# Designing a minibinder against a viral TNase-like domain

The target is a TNase-like domain-containing protein from a viral metagenome, and the sequence shown may be just one domain of it. The binder is a helical miniprotein of 76 residues.

Target sequence: MGNICITGICSTVCQPKWSKYDNKTEELSFKGQKLKCKVVSVYDGDTMRVVFPLNGKMYKWNCRLLGIDTPELRTKNKREKELAIMAKENLIKLVFNKIIHIHCGGWDKYGRLLVTPITKEEGNICGWLVKHKYAKSYDGGKKSSWKK

Starting binder: LEAFFREVERLVRRIEAAAGDPAAQRRYARQIVAAIRRNAARLSESGRVFIVAVEQAPEHGYDNLPLQFERFRRQE

Co-folded model of the target and the binder:
């Protein structure tokens, strides 16, 4: 299939047959996959960014920790804010700047990849955070109260 | 360590006073990181965690930096 780029002009004959595709086309998904990644940012106790490749190219991915909730950093409540900072500090200790595995779910409504981070030493990080009282189990219902 | 914590506290206050001047805030943040690194042998892992918070602040905002510093200080 010939693109000839003699003067930097490419004639593309390898375009998809666009007429074959419609809204039934599959969404990109990593659901069910275990991926190796590097954690490059920790925003709070349940939100981080990682890098891993897709089709040979490295990308940054916005991730949310699956099935847990941590206190909100943007609260006016000082106690909740302190708890949120503690959760963030612990996630940083566990994963920041490390090569880890993530077990991938789907995408949330904000376009974040839902993940369970796995480390060799701590195992399931979502479970670790809940066990140590930095997070609560969360299934998509009402957010937990952290004011006590 | 008392002089070190006074230096870092002063820099945190300068970051607060420099609201609206991101370049100045970044310069003060780098000074905080340098001060922590100069004292690393006398500090716990909480110093490393605070460095991460300071380094991420240009992207995440500086609003929580005073409380993050107070938590760092308490852990030392």
């Amino acid at each position: 299939m010939g693109n000839i780029c003699i003067t930097g002009i490419c004639s593309t004959v390898c375009q998809p047959k666009w007429s074959k595709y419609d809204n039934k086309t599959e969404e990109l998904s990593f659901k069910g996959q275990k991926l190796k990644c590097k954690v490059v940012s920790v925003y709070d106790g349940d939100t981080m960014r990682v890098v891993f490749p897709l089709n040979g190219k490295m990308y940054k991915w916005n991730c949310r920790l699956l099935g847990i909730d941590t206190p909100e950093l943007r609260t006016k409540n000082k106690r909740e804010k302190e708890l949120a900072i503690m959760a963030k500090e612990n996630l940083i200790k566990l994963v920041f700047n490390k090569i880890i595995h993530i077990h991938c779910g789907g995408w949330d409504k904000y376009g974040r990849l839902l993940v369970t981070p796995i480390t060799k030493e701590e195992g399931n990080i979502c479970g670790w955070l809940v066990k140590h009282k930095y997070a609560k189990s969360y299934d998509g219902g009402k957010k937990s109260s952290w004011k006590k | 360590l008392e002089a070190f914590f006074r230096e870092v506290e002063r820099l945190v206050r300068r970051i607060e006073a420099a609201a609206g001047d991101p370049a100045a805030q970044r310069r003060y943040a780098r000074q905080i990181v340098a001060a922590i690194r100069r004292n690393a042998a006398r500090l716990s892992e909480s110093g490393r965690v605070f460095i991460v918070a300071v380094e991420q602040a240009p992207e995440h905002g500086y609003d929580n930096l005073p409380l993050q510093f107070e938590r760092f200080r308490r852990q030392e």

The site follows a target helix from Lys81 to Lys93, where Ile85, Met86 and Ile92 lie among lysines and glutamates. Beside it are the strand residues Val40 to Tyr43 and Arg49, and the loop residues Leu73, Arg74 and Phe96. The binder faces this surface with helices 3 and 4.

All structures and changes in binding described here are computational predictions rather than experimental observations. Each candidate is made from the current lead and compared with it, and substitutions always refer to the binder.

## The face along the target helix

The first candidate combines p.Val33Ile, p.Val49Ile, p.Ala53Gln and p.Gln68Met, and predicted affinity increases greatly. On helix 3, Ala53 makes no persistent contact, whereas Gln53 reaches the target's Lys88 and Ile92 and hydrogen-bonds to the lysine. Ile49 keeps the valine's contacts with target Glu89 and Ile92 but loses Lys93. Met68, on helix 4, rests against target Ile85 as the glutamine does, and position 33, on helix 2, has no lasting target contact either way. Gln53 is the most visible gain, though the credit cannot be divided. This becomes the current lead, with all four substitutions carried forward.

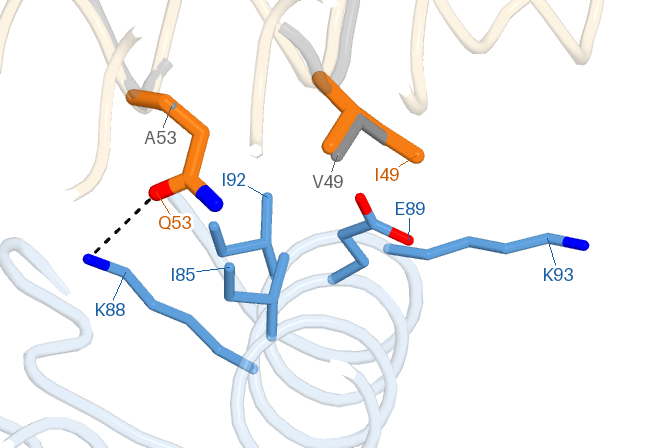
Binder substitutions p.Val49Ile and p.Ala53Gln near target Lys88, Glu89 and Ile92, with old side chains in gray, new ones in orange and target residues in blue. These views use one predicted model apiece and draw its polar contacts as dashes; only those that persist from model to model count as bonds in the text.

## Helix 4 and its neighbors

Together, p.Glu45Lys, p.Asn64Asp, p.Leu67Phe and p.Gln75Met are expected to reduce affinity. On helix 3, Lys45 gives up the glutamate's salt bridge to target Lys93. On helix 4, Asp64 turns a hydrogen bond with target Lys81 into a salt bridge, Phe67 adds target Lys78 to the leucine's contacts, and Met75, like the glutamine, only grazes target Glu89. The unchanged Met68 also reaches target Lys88. The charge reversal at 45 may outweigh these gains, but it is not tested alone.

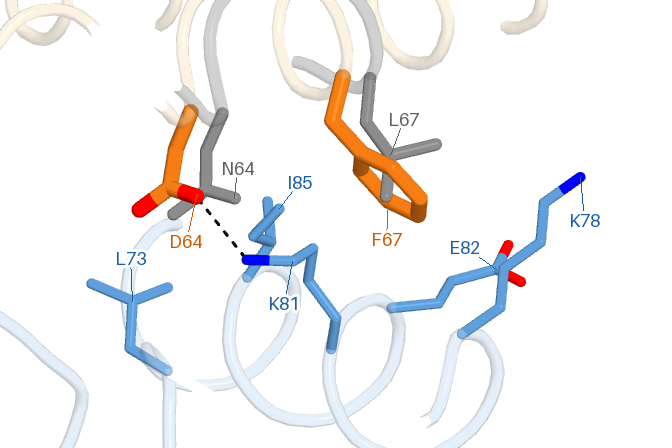
Substitutions p.Leu67Phe and p.Asn64Asp beside target Lys78, Lys81, Glu82 and Ile85.

With p.Gln75Asn alone, the design ranks worse. This shortens an amide side chain at the end of helix 4, and both versions merely brush target Glu89, so the contacts do not explain the result.

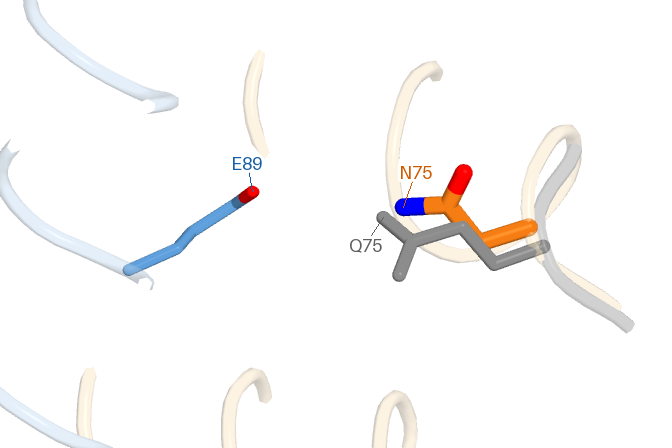
Substitution p.Gln75Asn with target Glu89.

Next comes p.Asn64Tyr, for which predicted affinity decreases. The binder's asparagine hydrogen-bonds to target Lys81, while the tyrosine loses that bond and lies against the target's Leu73, Arg74 and Lys81. A polar interaction with the lysine seems to be worth more here than broader contact from a ring.

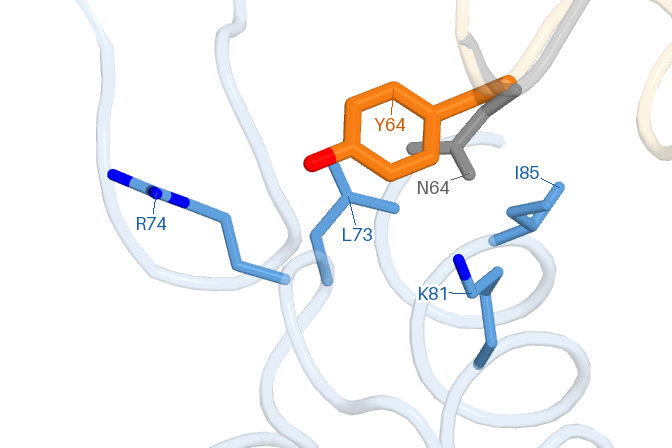
Substitution p.Asn64Tyr among target Leu73, Arg74 and Lys81.

A candidate carrying p.His60Glu, p.Asn64Tyr, p.Leu67Trp and p.Arg71Asp ranks far worse. Its placement on the target is uncertain, so only the original contacts can be described. In the current lead, His60 hydrogen-bonds to target Ser41 and Lys88, Asn64 bonds to target Lys81, Leu67 covers target Ile85 and its neighbors, and Arg71 pairs with target Glu89. An aspartate at 71 would probably repel that glutamate, and tryptophan may crowd position 67, but neither effect is isolated.

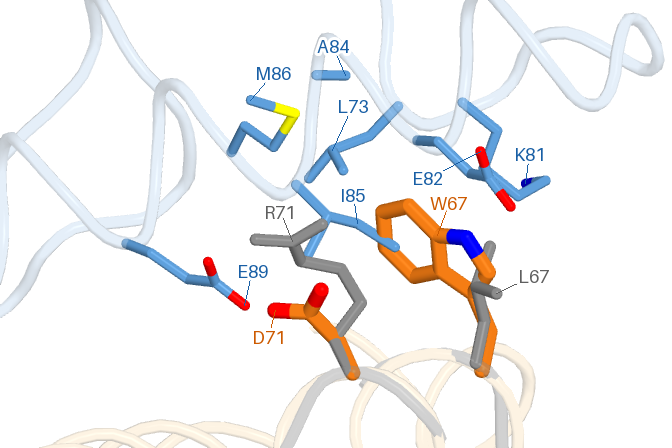
Substitutions p.Leu67Trp and p.Arg71Asp overlaid on the lead's pose, near target Lys81, Glu82, Ile85 and Glu89.

## The middle of helix 3 and the target strand

The substitution p.Gln53Leu is expected to reduce affinity. Leucine still touches the target's Lys88 and Ile92, but it cannot hydrogen-bond to the lysine, and the binder's Ile49 also loses contact with Ile92. Glutamine probably suits this spot because it offers both methylene groups for packing and an amide for the lysine.

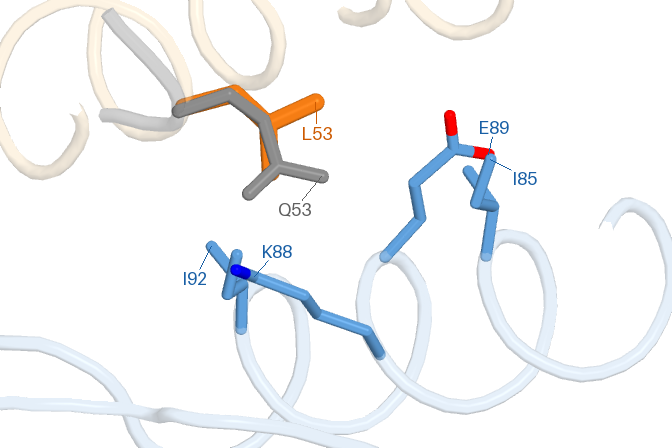
Substitution p.Gln53Leu beside target Lys88 and Ile92.

One turn along the helix, p.Gln56Tyr makes predicted affinity decrease sharply. The binder's Gln56 hydrogen-bonds to the backbone of target Val42, and with tyrosine there is no reliable model of the complex. A backbone partner has little freedom to adjust, so the bond likely depends on a side chain of suitable reach and shape, which a bulky ring may not supply.

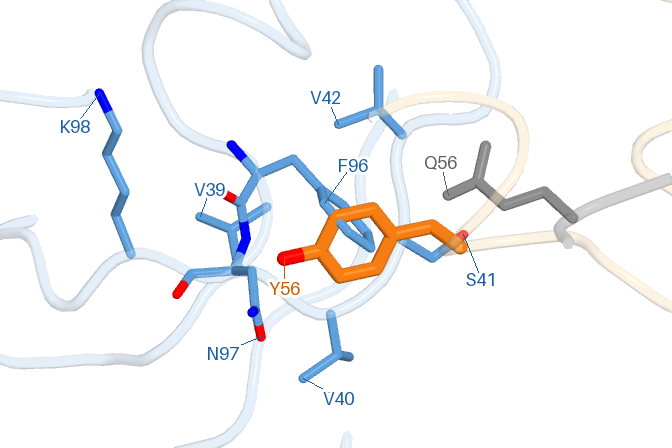
Substitution p.Gln56Tyr overlaid on the lead's pose, near target Val40, Ser41, Val42 and Phe96.

Combining p.Gln53Tyr, p.Gln56Ser, p.Glu59Asp and p.Arg74Tyr gives a design that ranks far worse. It has no dependable binding geometry. The substitutions replace the glutamines that bond to target Lys88 and Val42, shorten the glutamate that pairs with target Arg49, and remove a binder arginine that only skims target Glu82. Serine and aspartate may fall short of their partners, although no single change can be blamed.

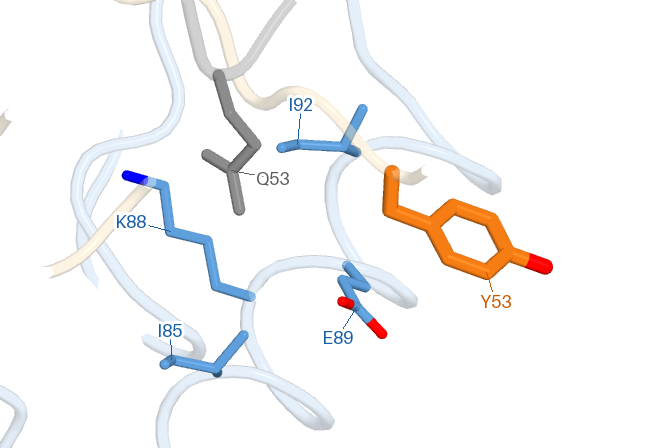
Substitution p.Gln53Tyr overlaid on the lead's pose, with target Ile85, Lys88, Glu89 and Ile92.

## Around target Lys81 and Ile85

Predicted affinity decreases with p.Leu67Val. From helix 4, the leucine spans the target's Lys81, Glu82 and Ile85, whereas valine reaches only Ile85. The shorter side chain presumably leaves part of this surface uncovered, and valine is also less favorable in a helix.

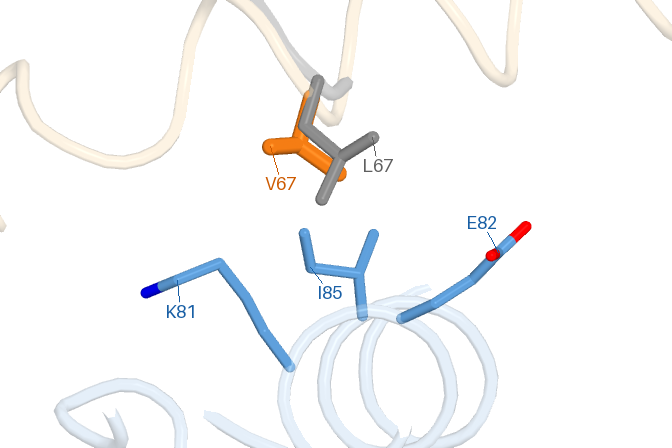
Substitution p.Leu67Val opposite target Lys81, Glu82 and Ile85.

On its own, p.Asn64Asp is expected to enhance affinity. Aspartate is nearly the same size as asparagine, but it replaces the hydrogen bond to target Lys81 with a salt bridge and also nestles against that side chain. Complementary charge without extra bulk is the likely benefit. The same substitution appears in the second candidate, where its companions apparently mask it. Asp64 is carried forward, and this design becomes the current lead.

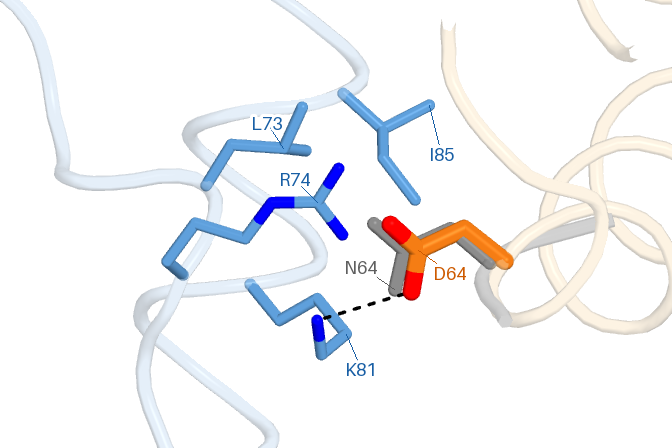
Substitution p.Asn64Asp near target Leu73, Arg74, Lys81 and Ile85.

## The charged and polar flanks

The candidate with p.Arg48Gln ranks far worse. Early in helix 3, the binder's Arg48 makes only glancing contact with target Lys93, and glutamine makes no sustained contact at all. Farther away, the binder's His60 loses its hydrogen bond to target Ser41. That may reflect a shift of the helix, but the local contacts do not account for so large an effect.

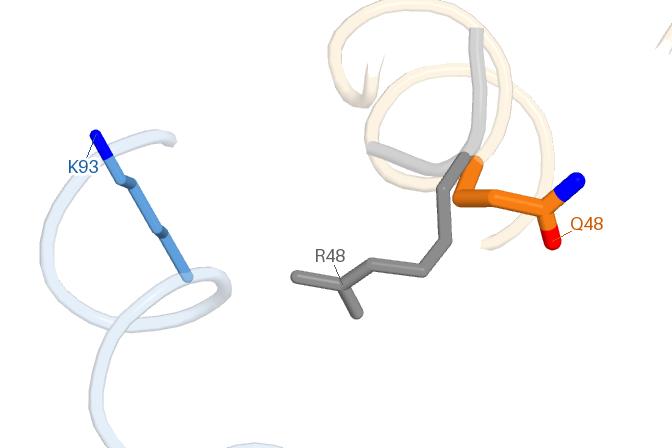
Substitution p.Arg48Gln with target Lys93.

For p.Arg71Lys, predicted affinity decreases steeply. In the current lead, Arg71 on helix 4 forms salt bridges with target Glu82 and Glu89 while lying across Ile85 and Met86. Lysine keeps Glu89 and Met86 but loses Glu82 and Ile85. The binder's Arg74 also loses its salt bridge to Glu82, and a new hydrogen bond from Gln53 to target Glu89 does not compensate. Positive charge alone seems insufficient, probably because arginine's broad guanidinium group can span the glutamates as a single amine cannot.

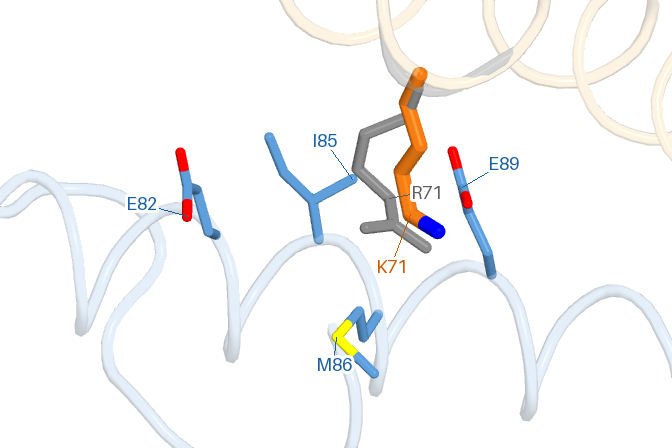
Substitution p.Arg71Lys among target Glu82, Ile85, Met86 and Glu89.

The set p.Ile49Thr, p.Glu59Lys, p.Leu67Met and p.Arg71His is expected to reduce affinity greatly. The complex cannot be modelled with confidence. Threonine puts a polar group where the binder's Ile49 meets target Ile92, Lys59 brings positive charge to a position facing target Arg49, and methionine replaces the leucine over target Lys81 and Ile85. Histidine, short and mostly neutral, seems unlikely to reproduce Arg71's salt bridges. Any of these could contribute.

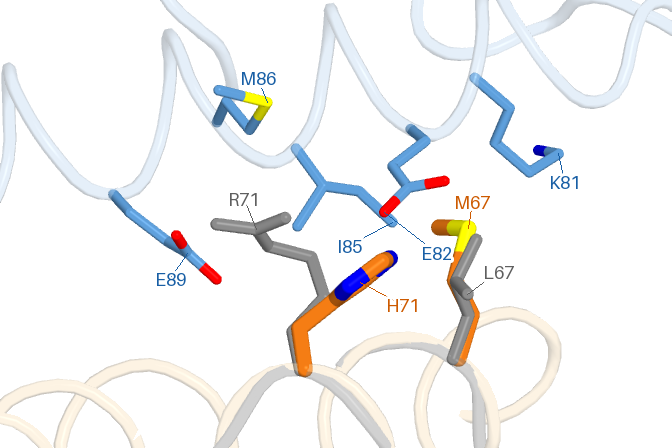
Substitutions p.Arg71His and p.Leu67Met overlaid on the lead's pose, facing target Lys81, Glu82, Ile85, Met86 and Glu89.

With p.Arg48Tyr, p.Val52Glu, p.Gln56Lys and p.Glu59Met, all on helix 3, the design ranks far worse. Again its position on the target is unresolved. In the current lead, Val52 sits against the target's Ile92 and Phe96, a hydrophobic patch where a carboxylate would probably be costly. The candidate also replaces Arg48, the glutamine bonded to the target's Val42 backbone and the glutamate paired with target Arg49, so the cause cannot be narrowed down.

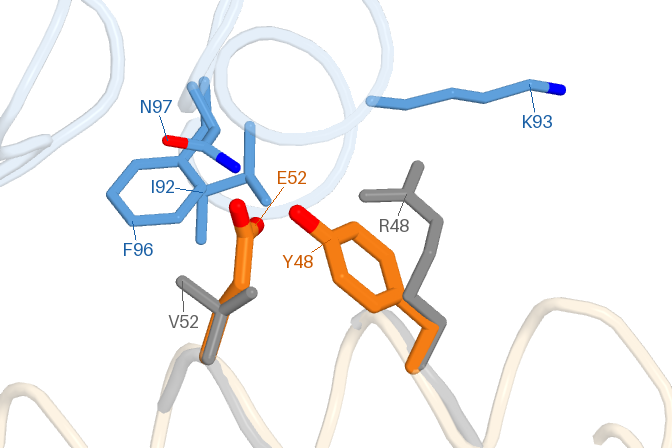
Substitutions p.Arg48Tyr and p.Val52Glu overlaid on the lead's pose, near target Ile92, Lys93 and Phe96.

The single substitution p.Arg71Leu is expected to reduce affinity substantially. Leucine retains contact with target Ile85 but loses Met86 and the salt bridges to Glu82 and Glu89. On helix 3, the binder's Glu45 no longer pairs with target Lys93, and Gln53 lets go of target Lys88. Taken with the lysine result, this suggests that Arg71 helps seat the whole binder through both its shape and its charge.

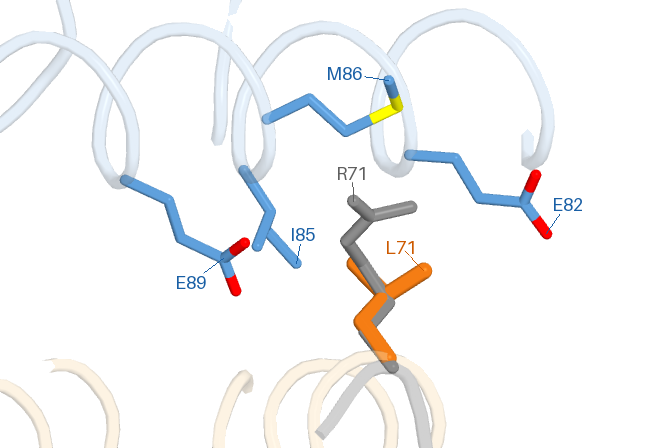
Substitution p.Arg71Leu opposite target Glu82, Ile85, Met86 and Glu89.

With p.His60Met, predicted affinity decreases. At the end of helix 3, methionine preserves the histidine's contact with target Tyr43 but loses the hydrogen bond to Ser41, and the binder's Glu59 loses its salt bridge to target Arg49. Ile49 gains contact with target Lys93 and Gln56 bonds to target Lys88, apparently without making up the difference. The target's strands seem to favor a residue here that can both pack and hydrogen-bond.

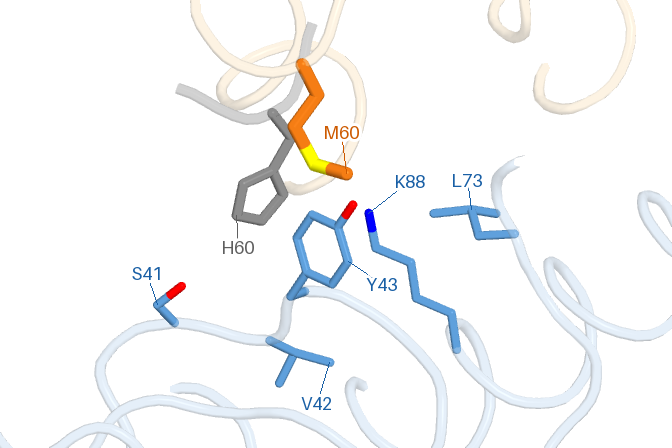
Substitution p.His60Met near target Ser41, Val42, Tyr43 and Lys88.

## The interface as a whole

The best design carries p.Val33Ile, p.Val49Ile, p.Ala53Gln, p.Asn64Asp and p.Gln68Met. It ranks far better than the starting binder, and its interface is predicted with confidence.

Final binder: LEAFFREVERLVRRIEAAAGDPAAQRRYARQIIAAIRRNAARLSESGRIFIVQVEQAPEHGYDDLPLMFERFRRQE

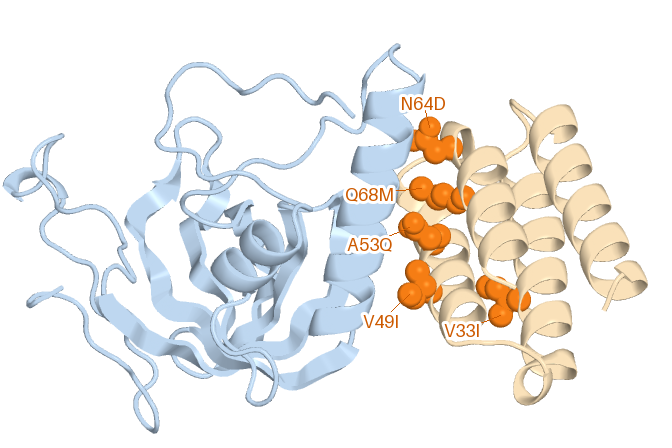
The final complex, with the target in pale blue, the binder in pale orange and the side chains that differ from the start as orange spheres.

The predictions favor a binder that covers the target's hydrophobic patches and matches the polar groups around them. On the binder, Ile49 and Val52 cover target Ile92, with Val52 reaching Phe96, while Leu67 and Met68 cover target Ile85. Of these, only Leu67 is tested alone, and it is preferred to the shorter valine.

The clearest preferences are for arginine at 71, spanning target Glu82 and Glu89, and glutamine at 56, bonded to the target's Val42 backbone. The predictions also favor glutamine at 53 for target Lys88, histidine at 60 for target Ser41 and Tyr43, and aspartate at 64 for target Lys81. The binder's Glu45, Glu59 and Arg74 add salt bridges to target Lys93, Arg49 and Glu82, respectively, though their individual value is untested. Its Arg48 and Gln75 are worth keeping for reasons the contacts leave unclear.

The predictions argue against trading these hydrogen bonds and salt bridges for hydrophobic bulk, placing tyrosine at 56 or 64, or treating lysine as equivalent to arginine at 71.